# Fitting a nanobody to an Arm DNA-binding domain

A surface that mixes exposed hydrocarbon with lysines poses a chemical problem: a binder must cover the nonpolar groups without stranding charges away from water. The target here, an Arm DNA-binding domain-containing protein from Flavobacteriaceae (possibly just one domain of it), presented such a surface across its strands and helices. All structures and binding effects below came from computation, and none was measured.

Target sequence: MNKHKIRVLFVIALNRIKKNNQAPIYCRITYNKKRKKFSTGIFINPDDWNSKQQIAKPPNKYKNLNTQLSLISQKINEAFLMLQILPNG

Starting nanobody: QVQLVESGGGLVQAGGSLRLSCAASGYTDNIIIVGWFRQAPGKEREGVAAMDFISGRTLYADSVKGRFTISRDKGKNTVYLQMDSLKPEDTATYYCAALEISIYSPKEYQWGQGTQVTVSS

Computed backbone of the complex, before any changes:
């Protein structure tokens, strides 16, 4: 039974764009029918963000940034999976 | 980086109660899970209770279900573990741990230093 599915999405906050045309990337977590956004501390030019593919482009320019986002997503998914299967002491 | 400090441990007789506190400092807005763990001498560390900060769902080990309650004071950046009907087998060092979204610690929980709980018969 999949009653506690977690979803992770990176979203750009265009309303917080800085003078250097850098916007913050937030991590939106949806879990148990609730949703919250968290700062990643990462900024990007919105023109370089592909929201459908969830990556920054071109990939060779943004290899480090895309790796950081992938690791954040992996950590979240792993943590919430472990919550669903935690042993009963 | 988040720093955690546990407090509220002590010596208590069986059947008694204690409330542990886990005070978080630093940038706390990105904490997504807090858990309480315990370790008795000669035993492995085990999970006791956890709360996710998305939905507020709580989880408990079967050994403490109905006796322990995890809660949060959002205004004080503090998570509590209320421990009622304590038994000698609850004797352990209790730790809180937090998982946060951070590019600096992508795979690690942040741990407190622990607080001792001793339950005498």

Numbering is sequential along each chain and follows no antibody scheme. Each variant was made from, and compared with, the best design so far, called the incumbent.

## Ser55 to Ala

Replacing Ser55 with Ala in CDR2 left predicted binding about the same. Serine had hydrogen-bonded to target Asn32. Alanine lost that bond but still packed against target Asn32 and Lys34, and added Tyr31. The hydroxyl appeared dispensable, though the starting design remained the incumbent.

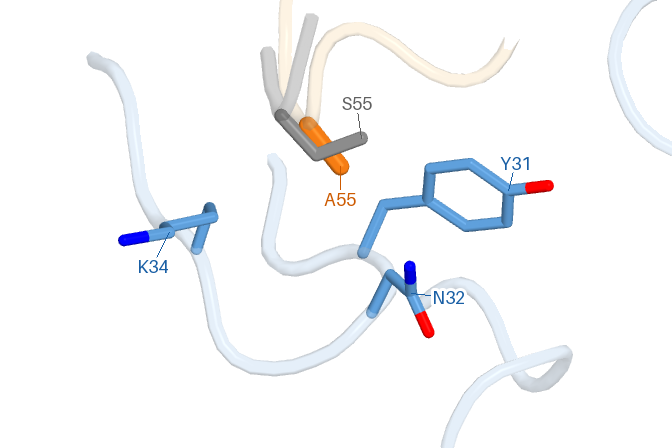
Ser55 to Ala beside target Tyr31, Asn32 and Lys34, with the old side chain gray, the new one orange and target residues blue. Dashes in these pictures mark polar contacts in a single prediction; a bond that most other predictions lack is treated as absent in the text.

## Ile103 to Val

Shortening Ile103 to Val in CDR3 made no appreciable difference to predicted binding. Valine kept target Ile42 but no longer reached Ile72, suggesting that this contact contributed little. The replacement was not retained.

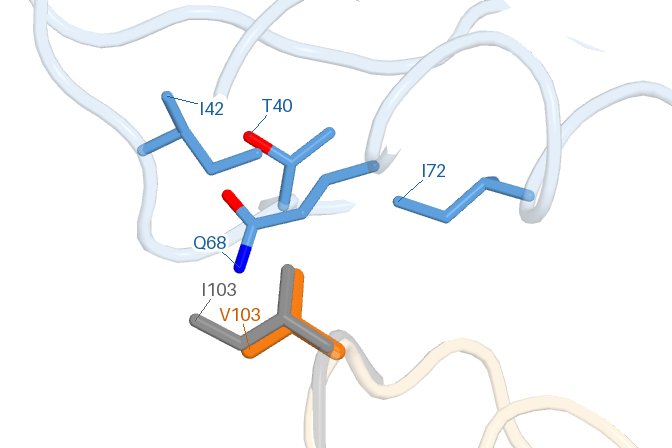
Ile103 to Val, with target Thr40, Ile42, Gln68 and Ile72.

## Ile33 to Leu

With Ile33 changed to Leu in CDR1, predicted binding again held level. Isoleucine had lain against Ala79, Phe80 and Leu83 on a target helix, whereas leucine met only Leu83. Either hydrocarbon shape seemed acceptable, and the incumbent stood.

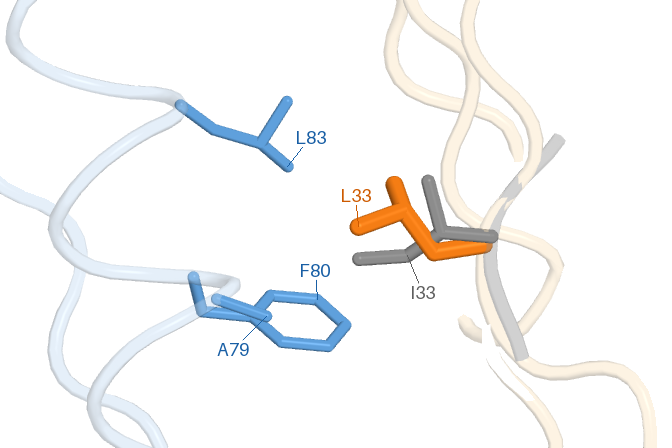
Ile33 to Leu, with target Ala79, Phe80 and Leu83.

## Ala50 to Phe and Tyr104 to Phe

Together, Ala50 to Phe and Tyr104 to Phe made predicted binding stronger. In CDR2, alanine had only grazed target Leu83, while the phenyl ring rested on both Leu83 and Pro87. Position 104 in CDR3 made no consistent target contact before or after. Added nonpolar coverage at 50 was a plausible explanation, but neither replacement was tested alone. Both entered the new incumbent.

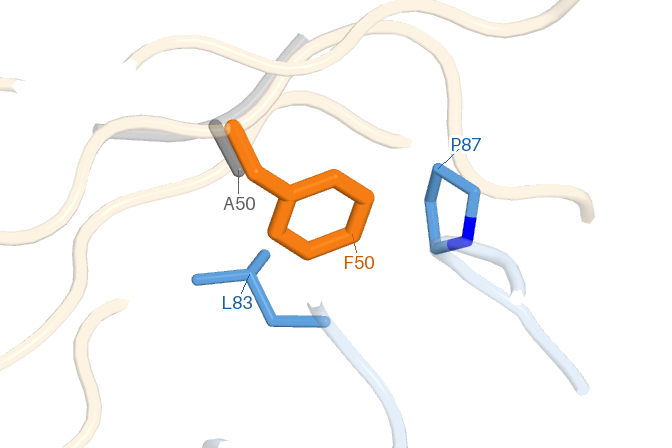
Ala50 to Phe, with target Leu83 and Pro87.

## Ile31 to Thr, Ile33 to Val, Ser55 to Gly and Leu59 to Met

Combining Ile31 to Thr, Ile33 to Val, Ser55 to Gly and Leu59 to Met made predicted binding far weaker. No reliable bound arrangement emerged. In the incumbent, binder Ile33 and Leu59 had both covered target Leu83, Ser55 had bonded to target Asn32, and Ile31 had skimmed target Phe38. Trimming several side chains may have removed too much support, but the cause could not be localized. The set was discarded.

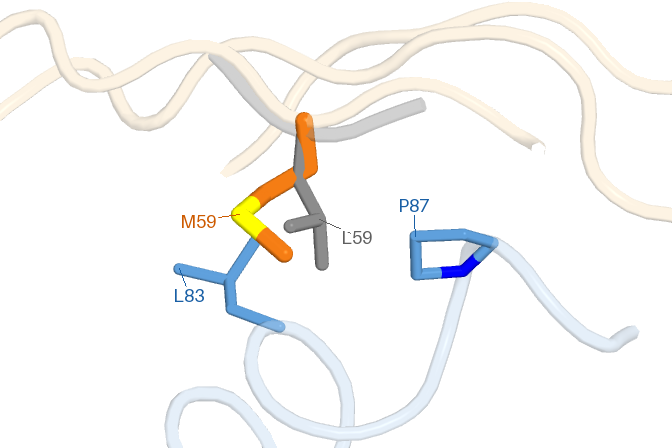
Leu59 to Met, with target Leu83 and Pro87.

## Ser55 to Ala and Glu108 to Leu

Predicted binding was weaker when Ser55 to Ala accompanied Glu108 to Leu. Alanine again gave up the bond to target Asn32. In CDR3, leucine packed against target Lys75, which glutamate had scarcely reached. Elsewhere, binder Ile32 gained target Ile29 and Ile76, while binder Ile54 lost Phe80. These mixed changes did not clearly explain the decline, and the pair was dropped.

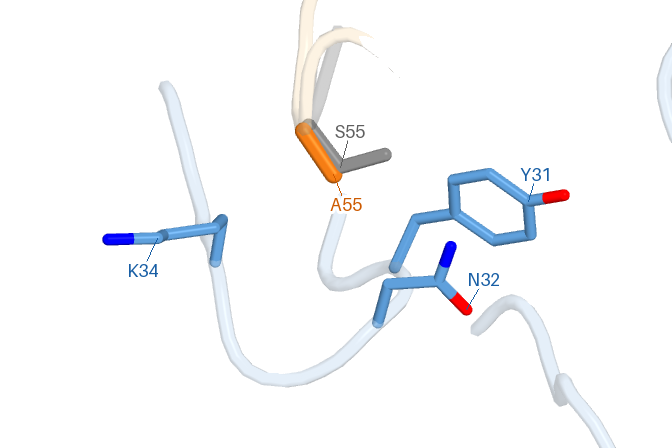
Ser55 to Ala, with target Tyr31, Asn32 and Lys34.

## Asp52 to Glu, Ser55 to Tyr, Ile101 to Phe and Ser102 to Asn

The set of Asp52 to Glu, Ser55 to Tyr, Ile101 to Phe and Ser102 to Asn gave much weaker predicted binding. The variant could not be placed confidently on the target. Binder Asp52 had fitted against target Tyr31 and Phe80, and binder Ile101 against Phe38 and Ile76. Every replacement added bulk, so crowding was a reasonable inference, without implicating any one residue. None was kept.

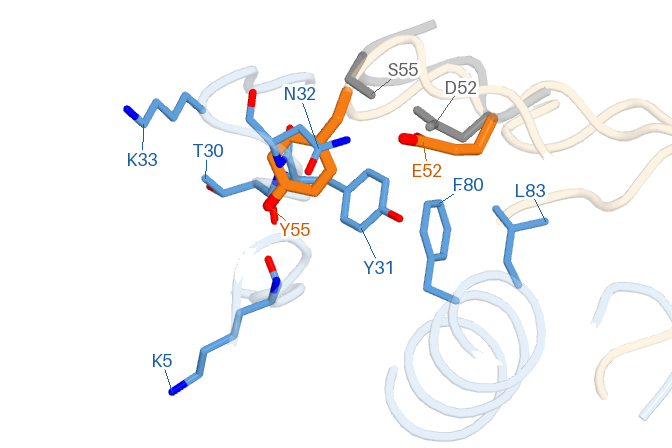
Ser55 to Tyr and Asp52 to Glu laid onto the earlier design's pose, near target Tyr31, Asn32, Phe80 and Leu83.

## Ile33 to Leu, Ser55 to Ala, Leu59 to Val and Glu108 to Leu

Making Ile33 to Leu, Ser55 to Ala, Leu59 to Val and Glu108 to Leu at once produced stronger predicted binding. Binder Leu33 held target Phe80 and Leu83, Ala55 lay against target Tyr31 and Lys34, and position 59 in CDR2 moved from target Leu83 to Leu86. Binder Leu108 now spanned target Lys75, Glu78 and Ala79, presumably exploiting the hydrocarbon stems of the charged residues. An unfavorable approach between binder Arg72 and target Lys36 also disappeared.

The replacements at 55 and 108 had been unfavorable as a pair, so their effect apparently depended on the other changes. All four were carried forward.

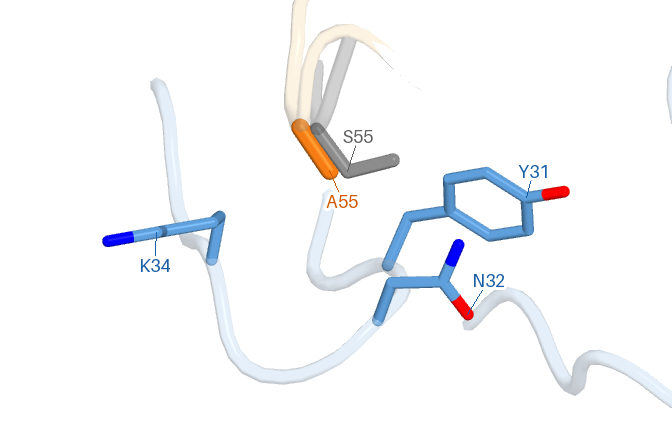
Ser55 to Ala, shown with target Tyr31, Asn32 and Lys34.

## Ile32 to Lys

Changing Ile32 to Lys in CDR1 made predicted binding far weaker. Isoleucine had nestled among target Ile29, Phe38, Ile76 and Phe80, and with lysine no dependable pose was found. Burying an ammonium group in this nonpolar hollow would probably strip away its water without supplying a compensating partner. Isoleucine stayed.

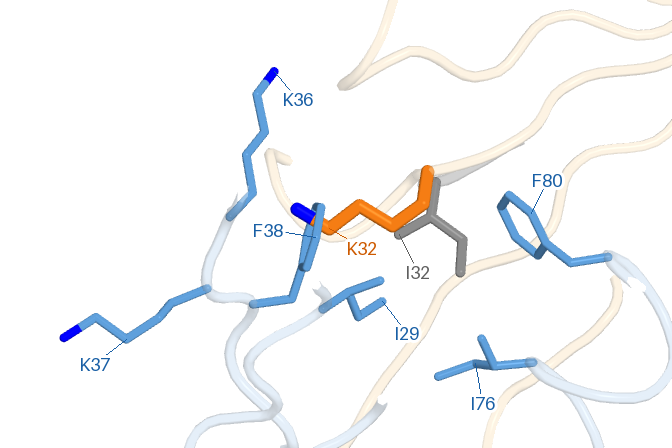
Ile32 to Lys laid onto the earlier design's pose, among target Ile29, Phe38, Ile76 and Phe80.

## Ile32 to Leu and Leu108 to Met

Pairing Ile32 to Leu with Leu108 to Met weakened predicted binding. Methionine preserved the contacts at 108, but binder Leu32 lost target Phe80, and binder Ile54 lost Phe38. The hollow may have preferred isoleucine's branching, although a cost from methionine could not be excluded. The incumbent was unchanged.

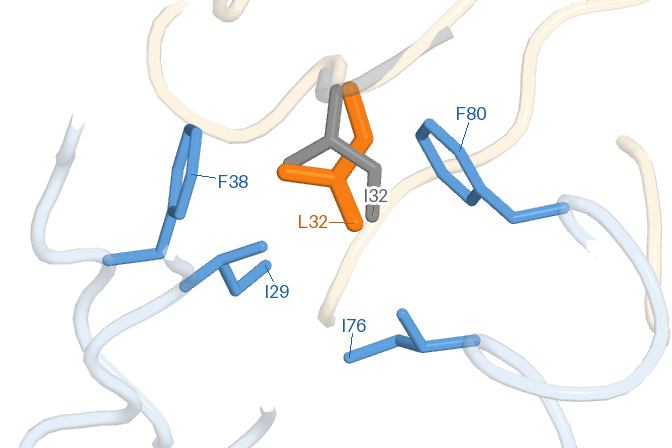
Ile32 to Leu, with target Ile29, Phe38, Ile76 and Phe80.

## Leu33 to Glu

Predicted binding became much weaker when Leu33 was changed to Glu. Glutamate still touched target Leu83 but lost Phe80, and binder Leu99 and Ile101 lost contacts along the same helix. Since both isoleucine and leucine had been tolerated here, placing a carboxylate against hydrocarbon was the likely penalty. Leucine was kept.

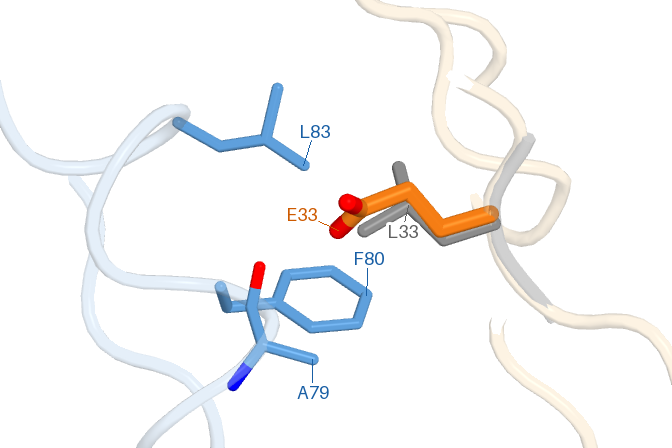
Leu33 to Glu, with target Ala79, Phe80 and Leu83.

## Asp29 to Thr

Exchanging Asp29 for Thr in CDR1 left predicted binding essentially unchanged. Both residues merely brushed target Phe38, so this peripheral charge seemed to matter little. The replacement was not adopted.

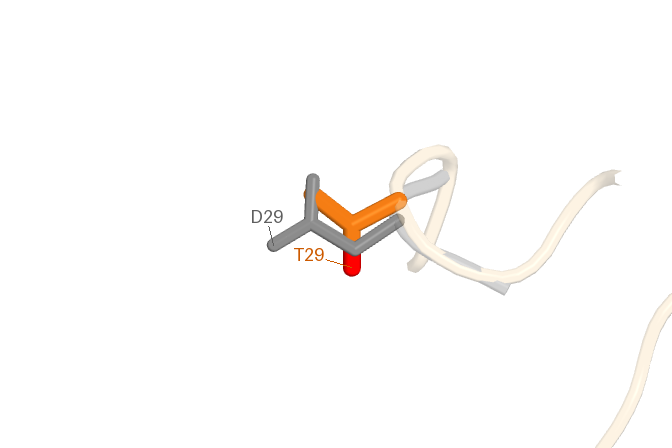
Asp29 to Thr, with no target residue close enough to be drawn.

## Ile54 to Trp

Enlarging Ile54 to Trp in CDR2 resulted in far weaker predicted binding. Isoleucine had packed against target Ile29, Tyr31, Lys34 and Phe38. Tryptophan reached target Lys36 and Phe80 and formed hydrogen bonds with Tyr31 and Lys34, but the nanobody shifted, and binder Ile32 lost target Ile29, Phe38 and Ile76. The indole apparently gained its contacts by prying a neighbor out of place. It was rejected.

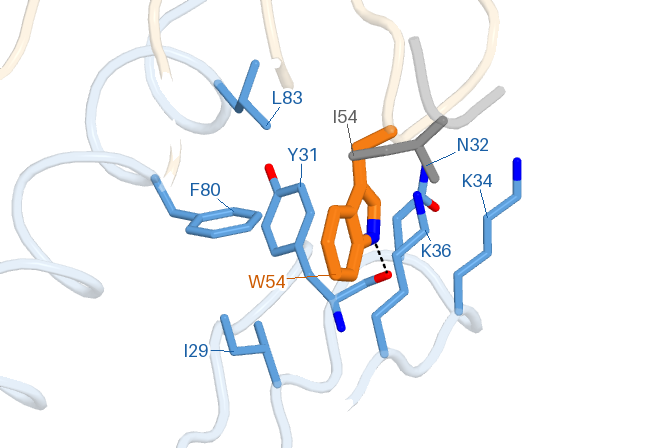
Ile54 to Trp, with the old binder laid onto the new pose, near target Ile29, Tyr31, Lys34, Lys36 and Phe80.

## Ile103 to Val

On the current incumbent, Ile103 to Val strengthened predicted binding. Valine gave up target Ile42 and had no consistent contact of its own, while the backbone of binder Ser105 regained a hydrogen bond to target Lys75. The smaller residue may have let CDR3 settle differently. Having been neutral in the starting design, this replacement evidently depended on context. It was retained.

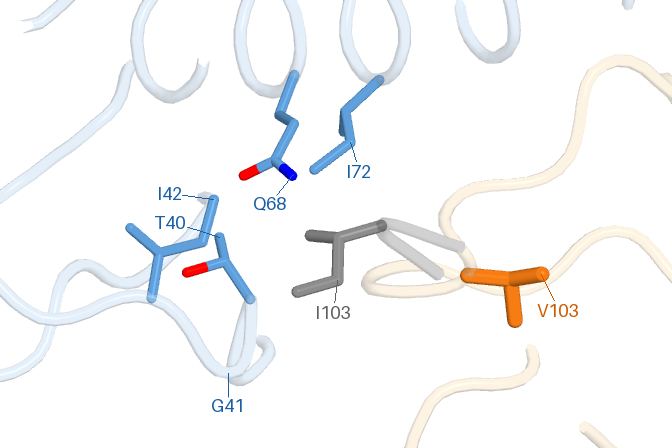
Ile103 to Val, with target Thr40, Gly41, Ile42, Gln68 and Ile72.

## Ser102 to Gly

Converting Ser102 to Gly in CDR3 also gave stronger predicted binding. Serine had only grazed target Ile72, and glycine only grazed Thr40. However, binder Phe104 now packed on target Ile72, and framework Asp62 reached target Pro87. Glycine permits backbone angles that other residues disfavor, which may have helped the loop present its aromatic ring. This variant became the incumbent.

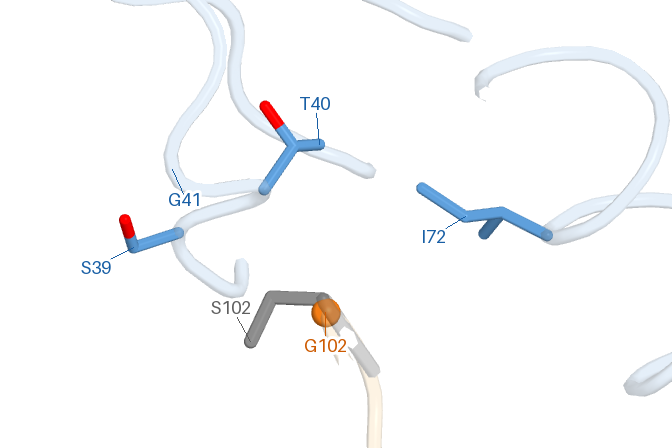
Ser102 to Gly, with target Ser39, Thr40, Gly41 and Ile72.

## Ile54 to Val, Leu99 to Ile, Val103 to Ile and Phe104 to Tyr

Predicted binding was far weaker with Ile54 to Val, Leu99 to Ile, Val103 to Ile and Phe104 to Tyr combined. Binder Val54 kept isoleucine's partners, and Ile99 packed on target Ala79. Binder Phe104 had covered target Ile42, Gln68 and Ile72, but tyrosine made no lasting contact, and binder Ile103 took over Ile42 and Gln68. Binder Arg72 again approached target Lys36. Losing the ring's packing may have mattered, though no replacement was isolated. The incumbent stood.

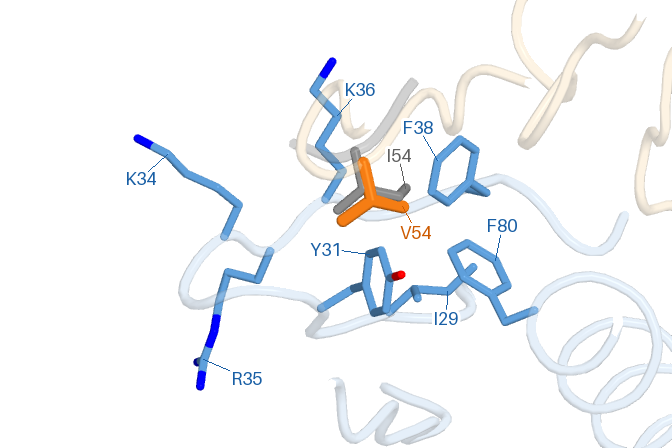
Ile54 to Val, with target Ile29, Tyr31, Lys34, Arg35 and Phe38.

## What this target wants from a binder

The best design was the Ser102 to Gly variant, which also carried Leu33, Phe50, Ala55, Val59, Val103, Phe104 and Leu108. Its modelled interface was confident, and its predicted binding was far stronger than at the start.

Final nanobody: QVQLVESGGGLVQAGGSLRLSCAASGYTDNIILVGWFRQAPGKEREGVAFMDFIAGRTVYADSVKGRFTISRDKGKNTVYLQMDSLKPEDTATYYCAALEIGVFSPKLYQWGQGTQVTVSS

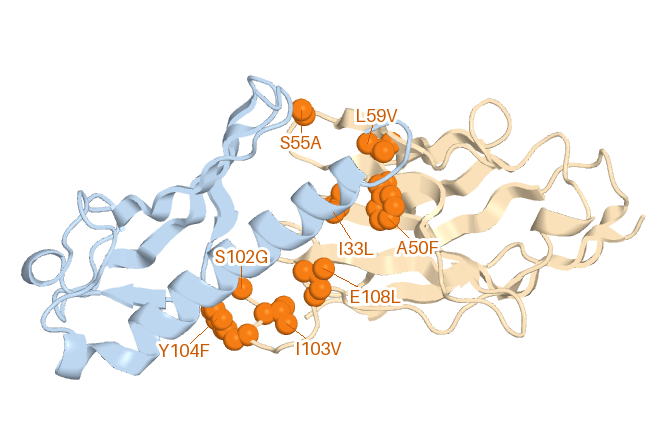
The final complex, with the target pale blue, the binder pale orange and side chains that differ from the start as orange spheres.

The predictions favored branched aliphatic side chains at the center: binder Ile32, Ile54 and Ile101 around target Phe38, and leucine or isoleucine at 33 against the helix bearing Phe80. Around this core, the preferred combinations placed Phe50 and Val59 near target Leu86, Phe104 on Ile42 and Ile72, and Leu108 along Lys75 to Ala79. They also favored small residues at 102 and 103, in a loop whose backbone hydrogen-bonded to target Lys75. Further hydrogen bonds linked binder Asn30, Phe53 and Arg57 to target Ser39, Lys36 and Tyr31, respectively.

The predictions disfavored lysine at binder position 32, glutamate at 33 and tryptophan at 54. Overall, they favored close nonpolar packing free of buried charge, with no added bulk that would unseat the core.